Mutating an antibody Fv against a Streptomyces NTF2 family protein

The target is a nuclear transport factor 2 family protein from Streptomyces, or possibly one domain of it. Its site consists mainly of strands, which offer hydrophobic side chains and backbone available for hydrogen bonding.

Target sequence: MFVPEKSETSIDKILVDGADAVALGRFSLVVKANGRHLSMLVAFHFTVESGYLVRLHLYEDTDLVARAVTASD

Starting Fv: VH: QVHLVQSGSELKKPGASVKVSCKASGYTFSFKMVKWVRQAPGQGLEWMGWIRRVYSMPAYAQGFTGRFVFSLDTSVDTAFLEISSLKTEDTGIYYCATDLDDSDDEYTVPMTGAAVWGRGTLVTVSS VL: QSVLTQPPSASGTPGQSVNISCSGSSSNGGFYGVYWYQQLPGTAPKLLIYRYDERPSGVPDRFSGSKSDTSASLAISGLRSEDEADYYCATFELSTLLWLFGGGTKLTVL

Co-folded model of the target and the binder:
């Protein structure tokens, strides 16, 4: 779907509050089929238990991705 | 039981390219995340980065942002590491690794560390 | 960027105990789990300890982990000659979303 060598992740801010940590960042992607560049805000939610990370859950804009990959150019 | 089967040793000249494969076997679904580790001769382990299954989205450690490309082919449960414009300092063993936590949610990644490792692929770059 | 520091070497005799330290600093308020890997000569690394002190199935209980503030320790009791290997600590760095290895400790069993 995306060009692997042009995919990048950047992190802007880390927020930590007890059992939760959140990394706020951005994915930069290039669609293989049409060459479109996509920049998407993302959030990485980490669950902390007993002082260690147990799980990461990614939140991203699936509608933005769907619009970028469709053939409506 | 999950096994990671890596492609065989490679002998290359500077300027060439190499593509290392890492195939999962013994389980019924695709990788959520594959980690890549380099070990130069006589040196320690280096995290090169990882690639997550959703969107084949890689994260590269500093020093691995350029000539190194991670990719996935989920149709054959195989991860790839491609190194272009090979240099003699790229000589080393390249490992793939993955976590075993298998939640149903593709957006959830376990933080169990690298629990399963391939045997490594020796890449030798010499004139 | 965070750095994990290990002693470059450690040694012991069969039957003794040894500790291998792993220390570091983090700009985001400390470690969120320390993982230990064993690498026997000529083999791939193997996970010994995850999340400071948990052992995967099949790892003998003579391997144990512990934590304090910004440091962790791997303890190996009842040393055996087959424990001669390189030992690496690792952690996850939130600011980069990347794993980080320590420099490794070569354990010699005399």
């Amino acid at each position: 779907m995306f060009v692997p060598e042009k995919s990048e992740t950047s992190i802007d801010k880390i927020l930590v509050d007890g059992a939760d940590a959140v990394a706020l960042g951005r994915f930069s992607l290039v669609v293989k089929a049409n060459g479109r560049h996509l920049s998407m805000l993302v959030a990485f939610h980490f669950t902390v238990e007993s002082g260690y990370l147990v799980r990461l859950h990614l939140y991203e804009d699936t509608d933005l991705v769907a619009r970028a990959v469709t053939a409506s150019d | 039981q999950v096994h990671l089967v890596q492609s065989g040793s490679e002998l290359k000249k500077p300027g060439a390219s190499v593509k290392v494969s890492c195939k999962a076997s013994g389980y019924t679904f695709s990788f959520k995340m594959v980690k890549w580790v380099r070990q130069a001769p006589g040196q320690g382990l280096e995290w090169m980065g990882w690639i997550r299954r959703v969107y084949s989205m890689p994260a590269y450690a500093q020093g691995f942002t350029g000539r190194f490309v991670f990719s996935l082919d989920t149709s054959v449960d195989t991860a790839f590491l491609e190194i272009s414009s090979l240099k003699t300092e790229d000589t080393g063993i390249y490992y793939c690794a993955t976590d075993l936590d298998d939640s149903d949610d593709e957006y959830t990644v376990p933080m169990t560390g690298a629990a399963v490792w391939g045997r490594g692929t020796l890449v030798t770059v010499s004139s | 960027q965070s750095v994990l520091t290990q002693p470059p070497s450690a040694s012991g005799t069969p039957g003794q105990s040894v500790n291998i330290s792993c220390s570091g600093s983090s700009s985001n308020g400390g470690f969120y789990g320390v993982y230990w890997y064993q690498q026997l000569p000529g083999t791939a690394p193997k996970l010994l300890i995850y999340r400071y002190d948990e052992r995967p199935s099949g790892v003998p209980d003579r391997f144990s982990g512990s934590k304090s503030d910004t440091s962790a320790s791997l303890a190996i009791s009842g040393l055996r000659s087959e424990d001669e290997a390189d030992y690496y600590c690792a952690t996850f760095e939130l600011s980069t979303l990347l794993w980080l290895f320590g420099g490794g400790t070569k354990l010699t069993v005399l």

Binder residues carry H: or L: for the heavy or light chain, and target residues have no prefix. Numbering is sequential along each chain. All structures and binding outcomes here are computed predictions, not measurements.

In the starting design, CDR-H3 pairs its backbone with Val54, Leu56 and Leu58. CDR-H2 reaches Phe27 and Glu60, while the light chain covers a hydrophobic patch around Phe46 and Leu53. Each mutant is built from and compared with the reference, the best design so far.

1. The predicted verdict on H:T108D with H:M111D is reduced binding. In CDR-H3, H:Thr108 lies against Arg55 and hydrogen-bonds to His57, while H:Met111 covers Leu53, Val54 and Arg55. The mutant cannot be placed reliably, so its contacts are unknown. Putting a carboxylate beside hydrophobic residues is a plausible cost, and the starting design remains the reference.

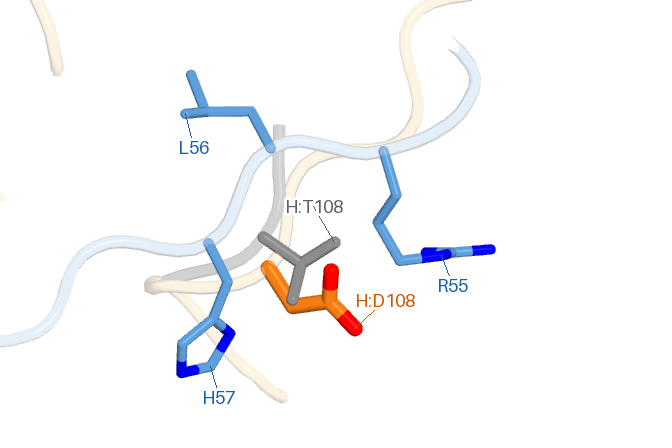
H:T108D is shown with Arg55, Leu56 and His57, with the old side chain gray, the new one orange and target residues blue. Only one of the repeated predictions is pictured each time, with dashes for its possible hydrogen bonds; the text goes by what most predictions agree on, which may be fewer bonds.

2. When introduced together, L:Y32M and L:L97I improve predicted binding. In CDR-L1, methionine keeps the tyrosine's contacts with Val48 and Leu53, including the backbone hydrogen bond to Leu53. In CDR-L3, isoleucine retains Ile11 and Phe44 but leaves Phe46. Both side chains suit a nonpolar surface, although the contacts do not explain the gain. Both are carried forward.

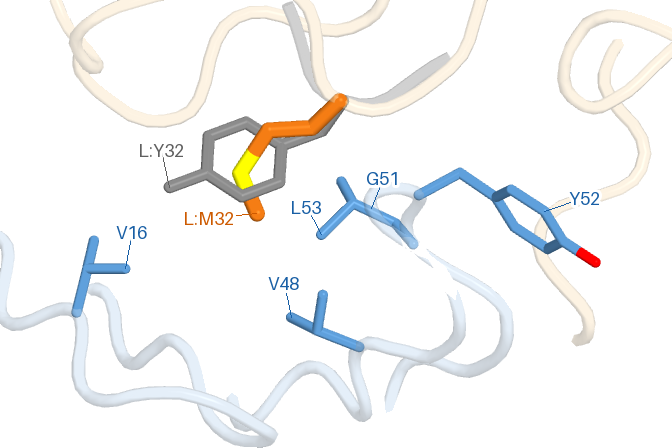
L:Y32M is shown with Val48, Tyr52 and Leu53.

3. Modelled engagement of the target by the H:M111Y, L:L94F mutant wanes. H:Tyr111 keeps Leu53 and the backbone bond to Val54 and reaches Leu56, but gives up packing against Phe46, Val54 and Arg55. In CDR-L3, L:Phe94 adds Ala21 to Ile14, Phe46 and Leu53. Nearby, L:Met32 loses its packing with Leu53, so the larger rings may crowd this patch. Neither is kept.

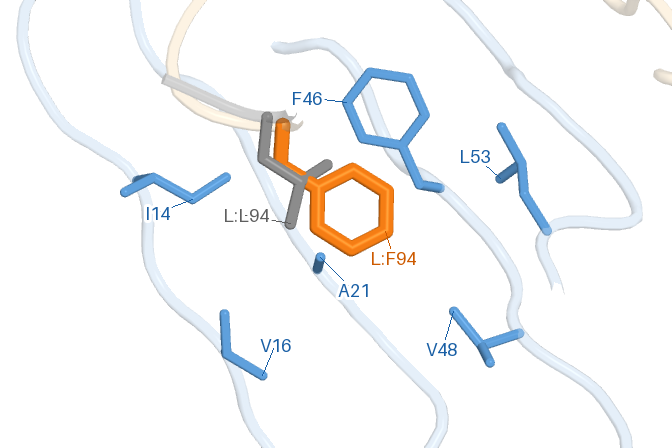
L:L94F is shown with Ile14, Ala21, Phe46 and Leu53.

4. In the H:Y107G, L:I97L mutant, the predicted interaction is weakened. Glycine preserves the CDR-H3 backbone bond to Leu58 and adds one to His57, while L:Leu97 regains Phe46. The cost may instead come from a more flexible loop or from undoing the earlier isoleucine mutation. The reference stands.

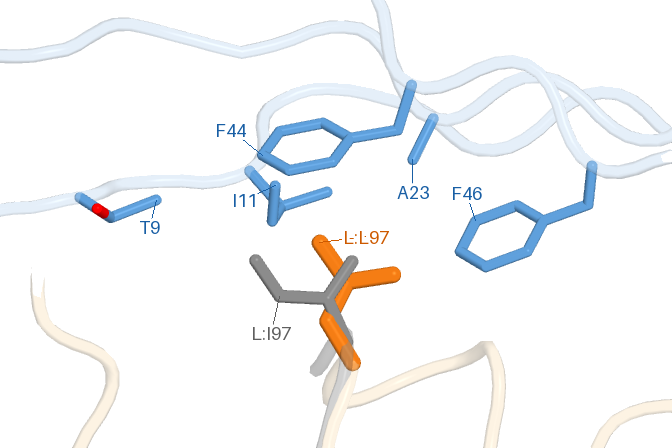
L:I97L is shown with Ile11, Phe44 and Phe46.

5. With H:R52L alone, binding rises, per the model. This CDR-H2 arginine rests against Leu58 and forms a salt bridge with Glu60, whereas leucine only grazes Phe27, Phe44 and Leu58. However, H:Val54 and H:Tyr107 now meet Leu58, and H:Tyr55 hydrogen-bonds to Glu60, although some contacts elsewhere lapse. A smaller, nonpolar residue may let its neighbours settle well enough to outweigh the salt bridge. This mutant becomes the reference.

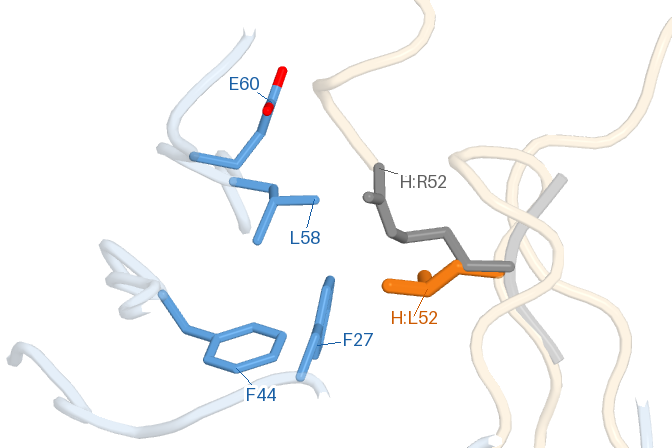
H:R52L is shown with Phe27, Phe44, Leu58 and Glu60.

6. With H:P58Q and H:Y107L introduced, predicted affinity falls sharply. In CDR-H2, glutamine keeps the proline's contacts with Ser7 and Thr9, but adjacent H:Met57 shifts from Ser7, Glu8 and Leu29 to Val42 and Leu58. H:Leu107 holds Leu58 but loses the tyrosine's packing and hydrogen bond with Glu60. Either that loss or the removal of proline's rigidity could matter. Both mutations are dropped.

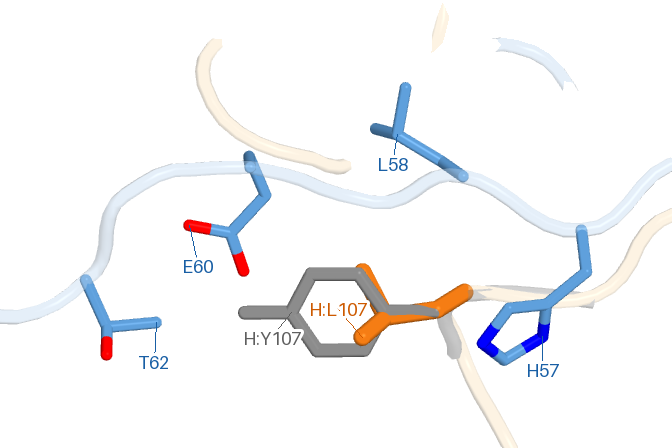
H:Y107L is shown with His57, Leu58 and Glu60.

7. The computed verdict on H:P110Y with H:M111F is improved binding. H:Pro110 only brushes Val54 and Arg55, whereas tyrosine lies against Arg55, a favorable partner for an aromatic ring. H:Phe111 keeps the methionine's contacts from Leu53 through Leu56 and its backbone bond to Val54. H:Met57 also shifts toward Phe44 and Leu58. The contributions cannot be separated, and both mutations join the reference.

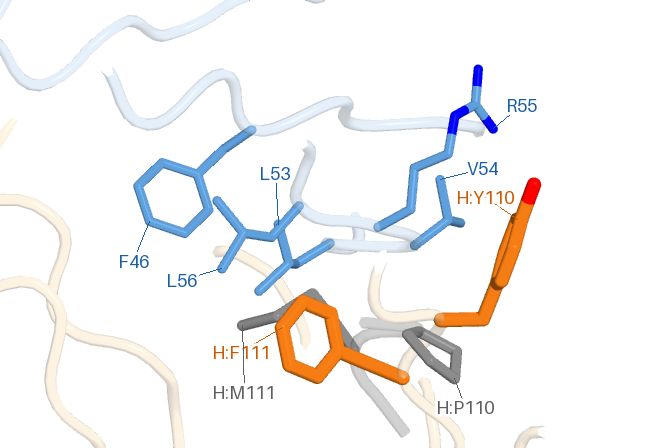
H:M111F and H:P110Y are shown with Phe46 and Leu53 through Leu56.

8. When introduced into this binder, L:Y35R and L:R51K impair predicted binding. In CDR-L1, L:Tyr35 skims Leu53, while arginine finds no stable partner. In CDR-L2, lysine stays against Tyr52 and adds a backbone hydrogen bond to it, but L:Tyr52 loses its bond to the Gly51 backbone. An unpartnered charge near Leu53 may be unfavorable. Neither mutation is retained.

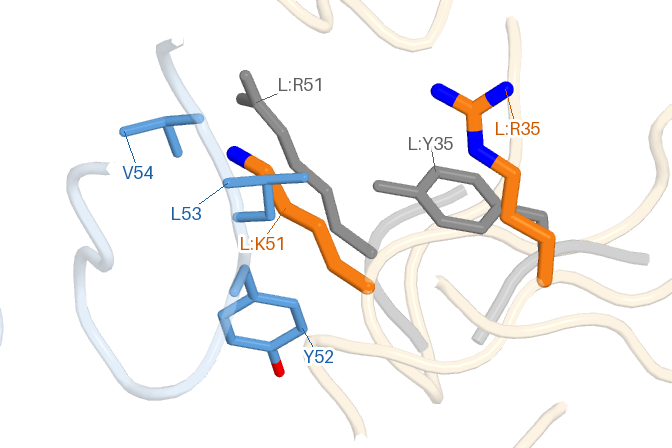
L:R51K and L:Y35R are shown with Tyr52, Leu53 and Val54.

9. Engagement by the H:Y110L, L:L94I mutant is predicted to weaken. H:Leu110 still meets Arg55, though without an aromatic face. L:Ile94 keeps Ala21 but loses Ile14 and Phe46, and the backbone bond between L:Met32 and Leu53 disappears. A poorer fit at either position could be responsible. The reference is unchanged.

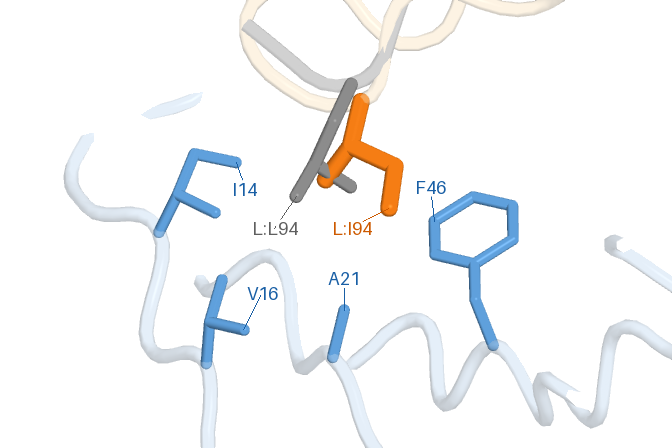
L:L94I is shown with Ile14, Val16, Ala21 and Phe46.

10. In the H:F111Y mutant, the modelled interaction is weaker. Tyrosine makes the same contacts from Leu53 through Leu56, including the backbone bond. The only chemical difference is a hydroxyl, which probably pays to shed water in this largely hydrophobic spot without gaining a partner. Phenylalanine stays.

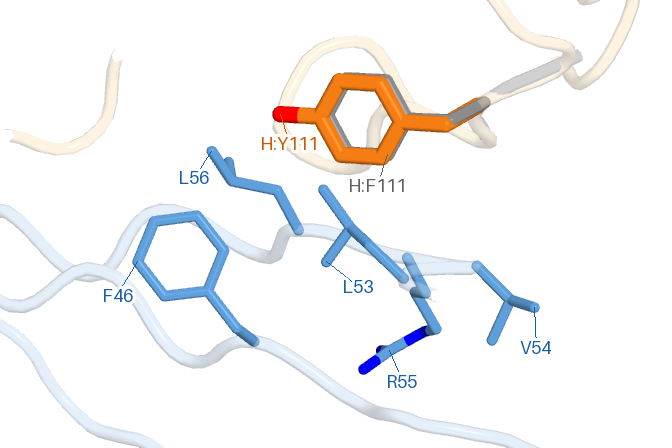
H:F111Y is shown with Phe46 and Leu53 through Leu56.

11. On testing L:N28I, binding drops steeply, per the model. Neither side chain at this CDR-L1 position makes lasting contact with the target, yet H:Phe111 loses packing with Leu53 and Val54, and H:Thr108 with Arg55. New contacts from H:Tyr107 and H:Tyr110 do not compensate. The asparagine may support a loop shape on which the interface depends, and it is retained.

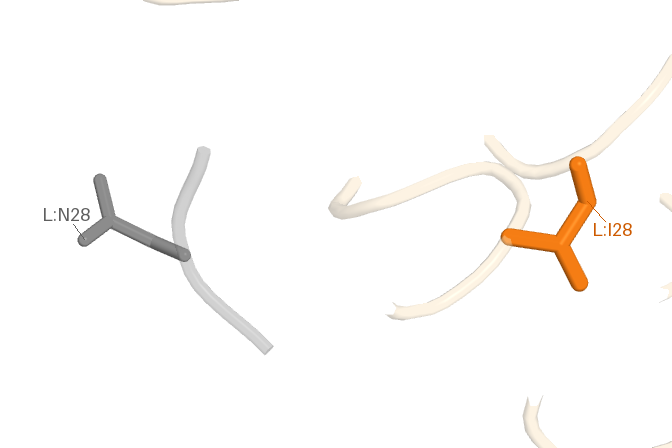
L:N28I is shown with the old binder laid onto the new pose and no target residue close enough to draw.

12. With L:G33P and L:S95E introduced, expected affinity falls. In CDR-L1, proline loses the glycine's faint contact with Gly51 and Tyr52. In CDR-L3, glutamate skims Ile14, as serine does, and also Val16. The hydrogen bonds from L:Met32 to Leu53 and from L:Tyr52 to Gly51 vanish. Proline may distort its loop, and the charge may suit its nonpolar neighbours poorly. Both are discarded.

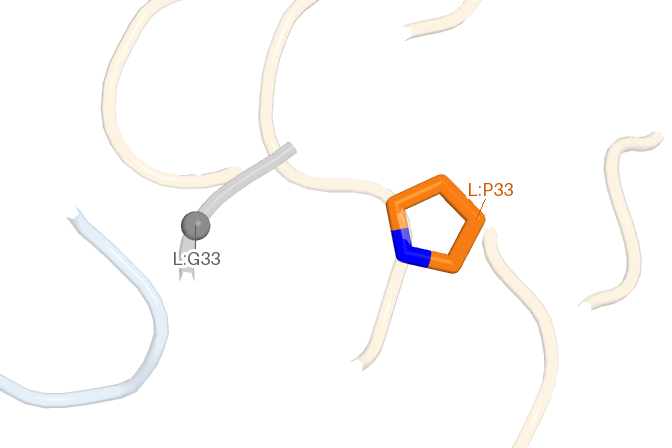
L:G33P is shown with the old binder overlaid on the new pose and no target residue near enough to draw.

13. The verdict on L:E54Y with L:I97V is lower predicted binding. In CDR-L2, L:Glu54 makes glancing contact with Tyr52, which tyrosine fails to sustain. L:Ile97 reaches Ile11, Phe44 and Phe46 in the current reference, while valine misses Phe44, perhaps because it is too short to fill the patch. Light-chain hydrogen bonds to Leu53 and Gly51 also go. The reference holds.

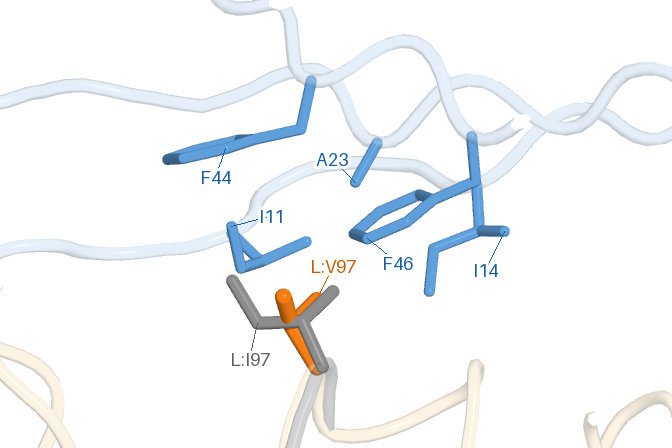
L:I97V is shown with Ile11, Phe44 and Phe46.

14. When introduced together, H:P58Y and L:L94I greatly impair modelled binding. H:Tyr58 keeps Ser7 and Thr9 and adds hydrogen bonds to the Pro4 and Ser7 backbones, but loses Phe27. H:Tyr55 also loses Phe27, along with its bond to Glu60. L:Ile94 trades Ala21 for Leu53. The new bonds may come at the expense of the CDR-H2 shape, and neither mutation is kept.

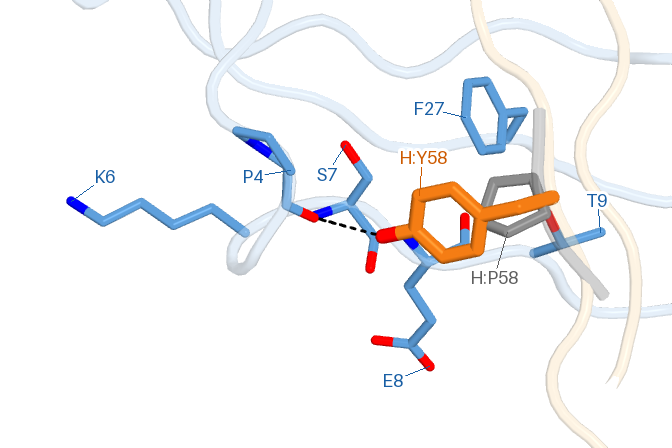
H:P58Y is shown with Pro4, Ser7, Thr9 and Phe27.

15. Computed engagement by the H:L52H, L:I97V mutant wanes markedly. Histidine loses the leucine's light contacts with Phe44, Leu56 and Leu58, and valine this time misses Phe46. H:Val54 leaves Leu58, while H:Tyr55 moves onto it from Phe2 and Phe27. A polar ring may rearrange CDR-H2, adding to any cost of the shorter valine. Both are rejected.

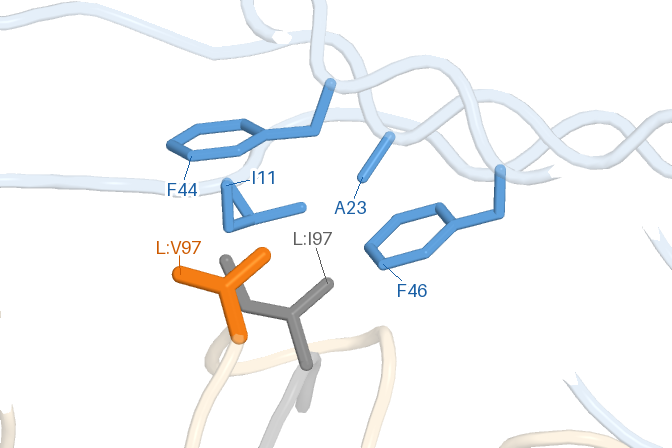
L:I97V is shown with Ile11, Ala23, Phe44 and Phe46.

The best design is mutant 7, which carries H:R52L, H:P110Y, H:M111F, L:Y32M and L:L97I and is predicted to bind far better than the start.

Final Fv: VH: QVHLVQSGSELKKPGASVKVSCKASGYTFSFKMVKWVRQAPGQGLEWMGWILRVYSMPAYAQGFTGRFVFSLDTSVDTAFLEISSLKTEDTGIYYCATDLDDSDDEYTVYFTGAAVWGRGTLVTVSS VL: QSVLTQPPSASGTPGQSVNISCSGSSSNGGFMGVYWYQQLPGTAPKLLIYRYDERPSGVPDRFSGSKSDTSASLAISGLRSEDEADYYCATFELSTILWLFGGGTKLTVL

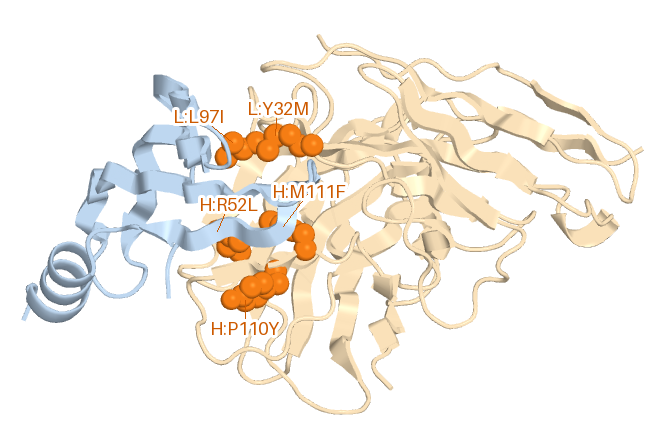
The whole final complex is shown with the target pale blue, the binder pale orange and side chains that differ from the start as orange spheres.

For this target, the predictions favor a CDR-H3 whose backbone pairs with Val54, Leu56 and Leu58. Its side chains complete the fit: H:Tyr107 beside Glu60, H:Thr108 bonded to His57, H:Tyr110 against Arg55, and a nonpolar ring at H:Phe111. In CDR-H2 they favor a modest hydrophobic residue at H:Leu52, with H:Tyr55 bonding to Glu60 and joining H:Met57 and H:Pro58 over Phe27. In the light chain they favor L:Met32 beside Leu53 and hydrophobic L:Phe92, L:Leu94 and L:Ile97 around Phe46.

Single mutations support leucine over arginine at H:52, phenylalanine over tyrosine at H:111, and asparagine over isoleucine at L:28, even though that position lies off the interface. Less certainly, the paired mutations argue against placing charges beside the hydrophobic surface, shortening L:Ile97, or replacing likely loop-shaping residues such as H:Pro58 and L:Gly33.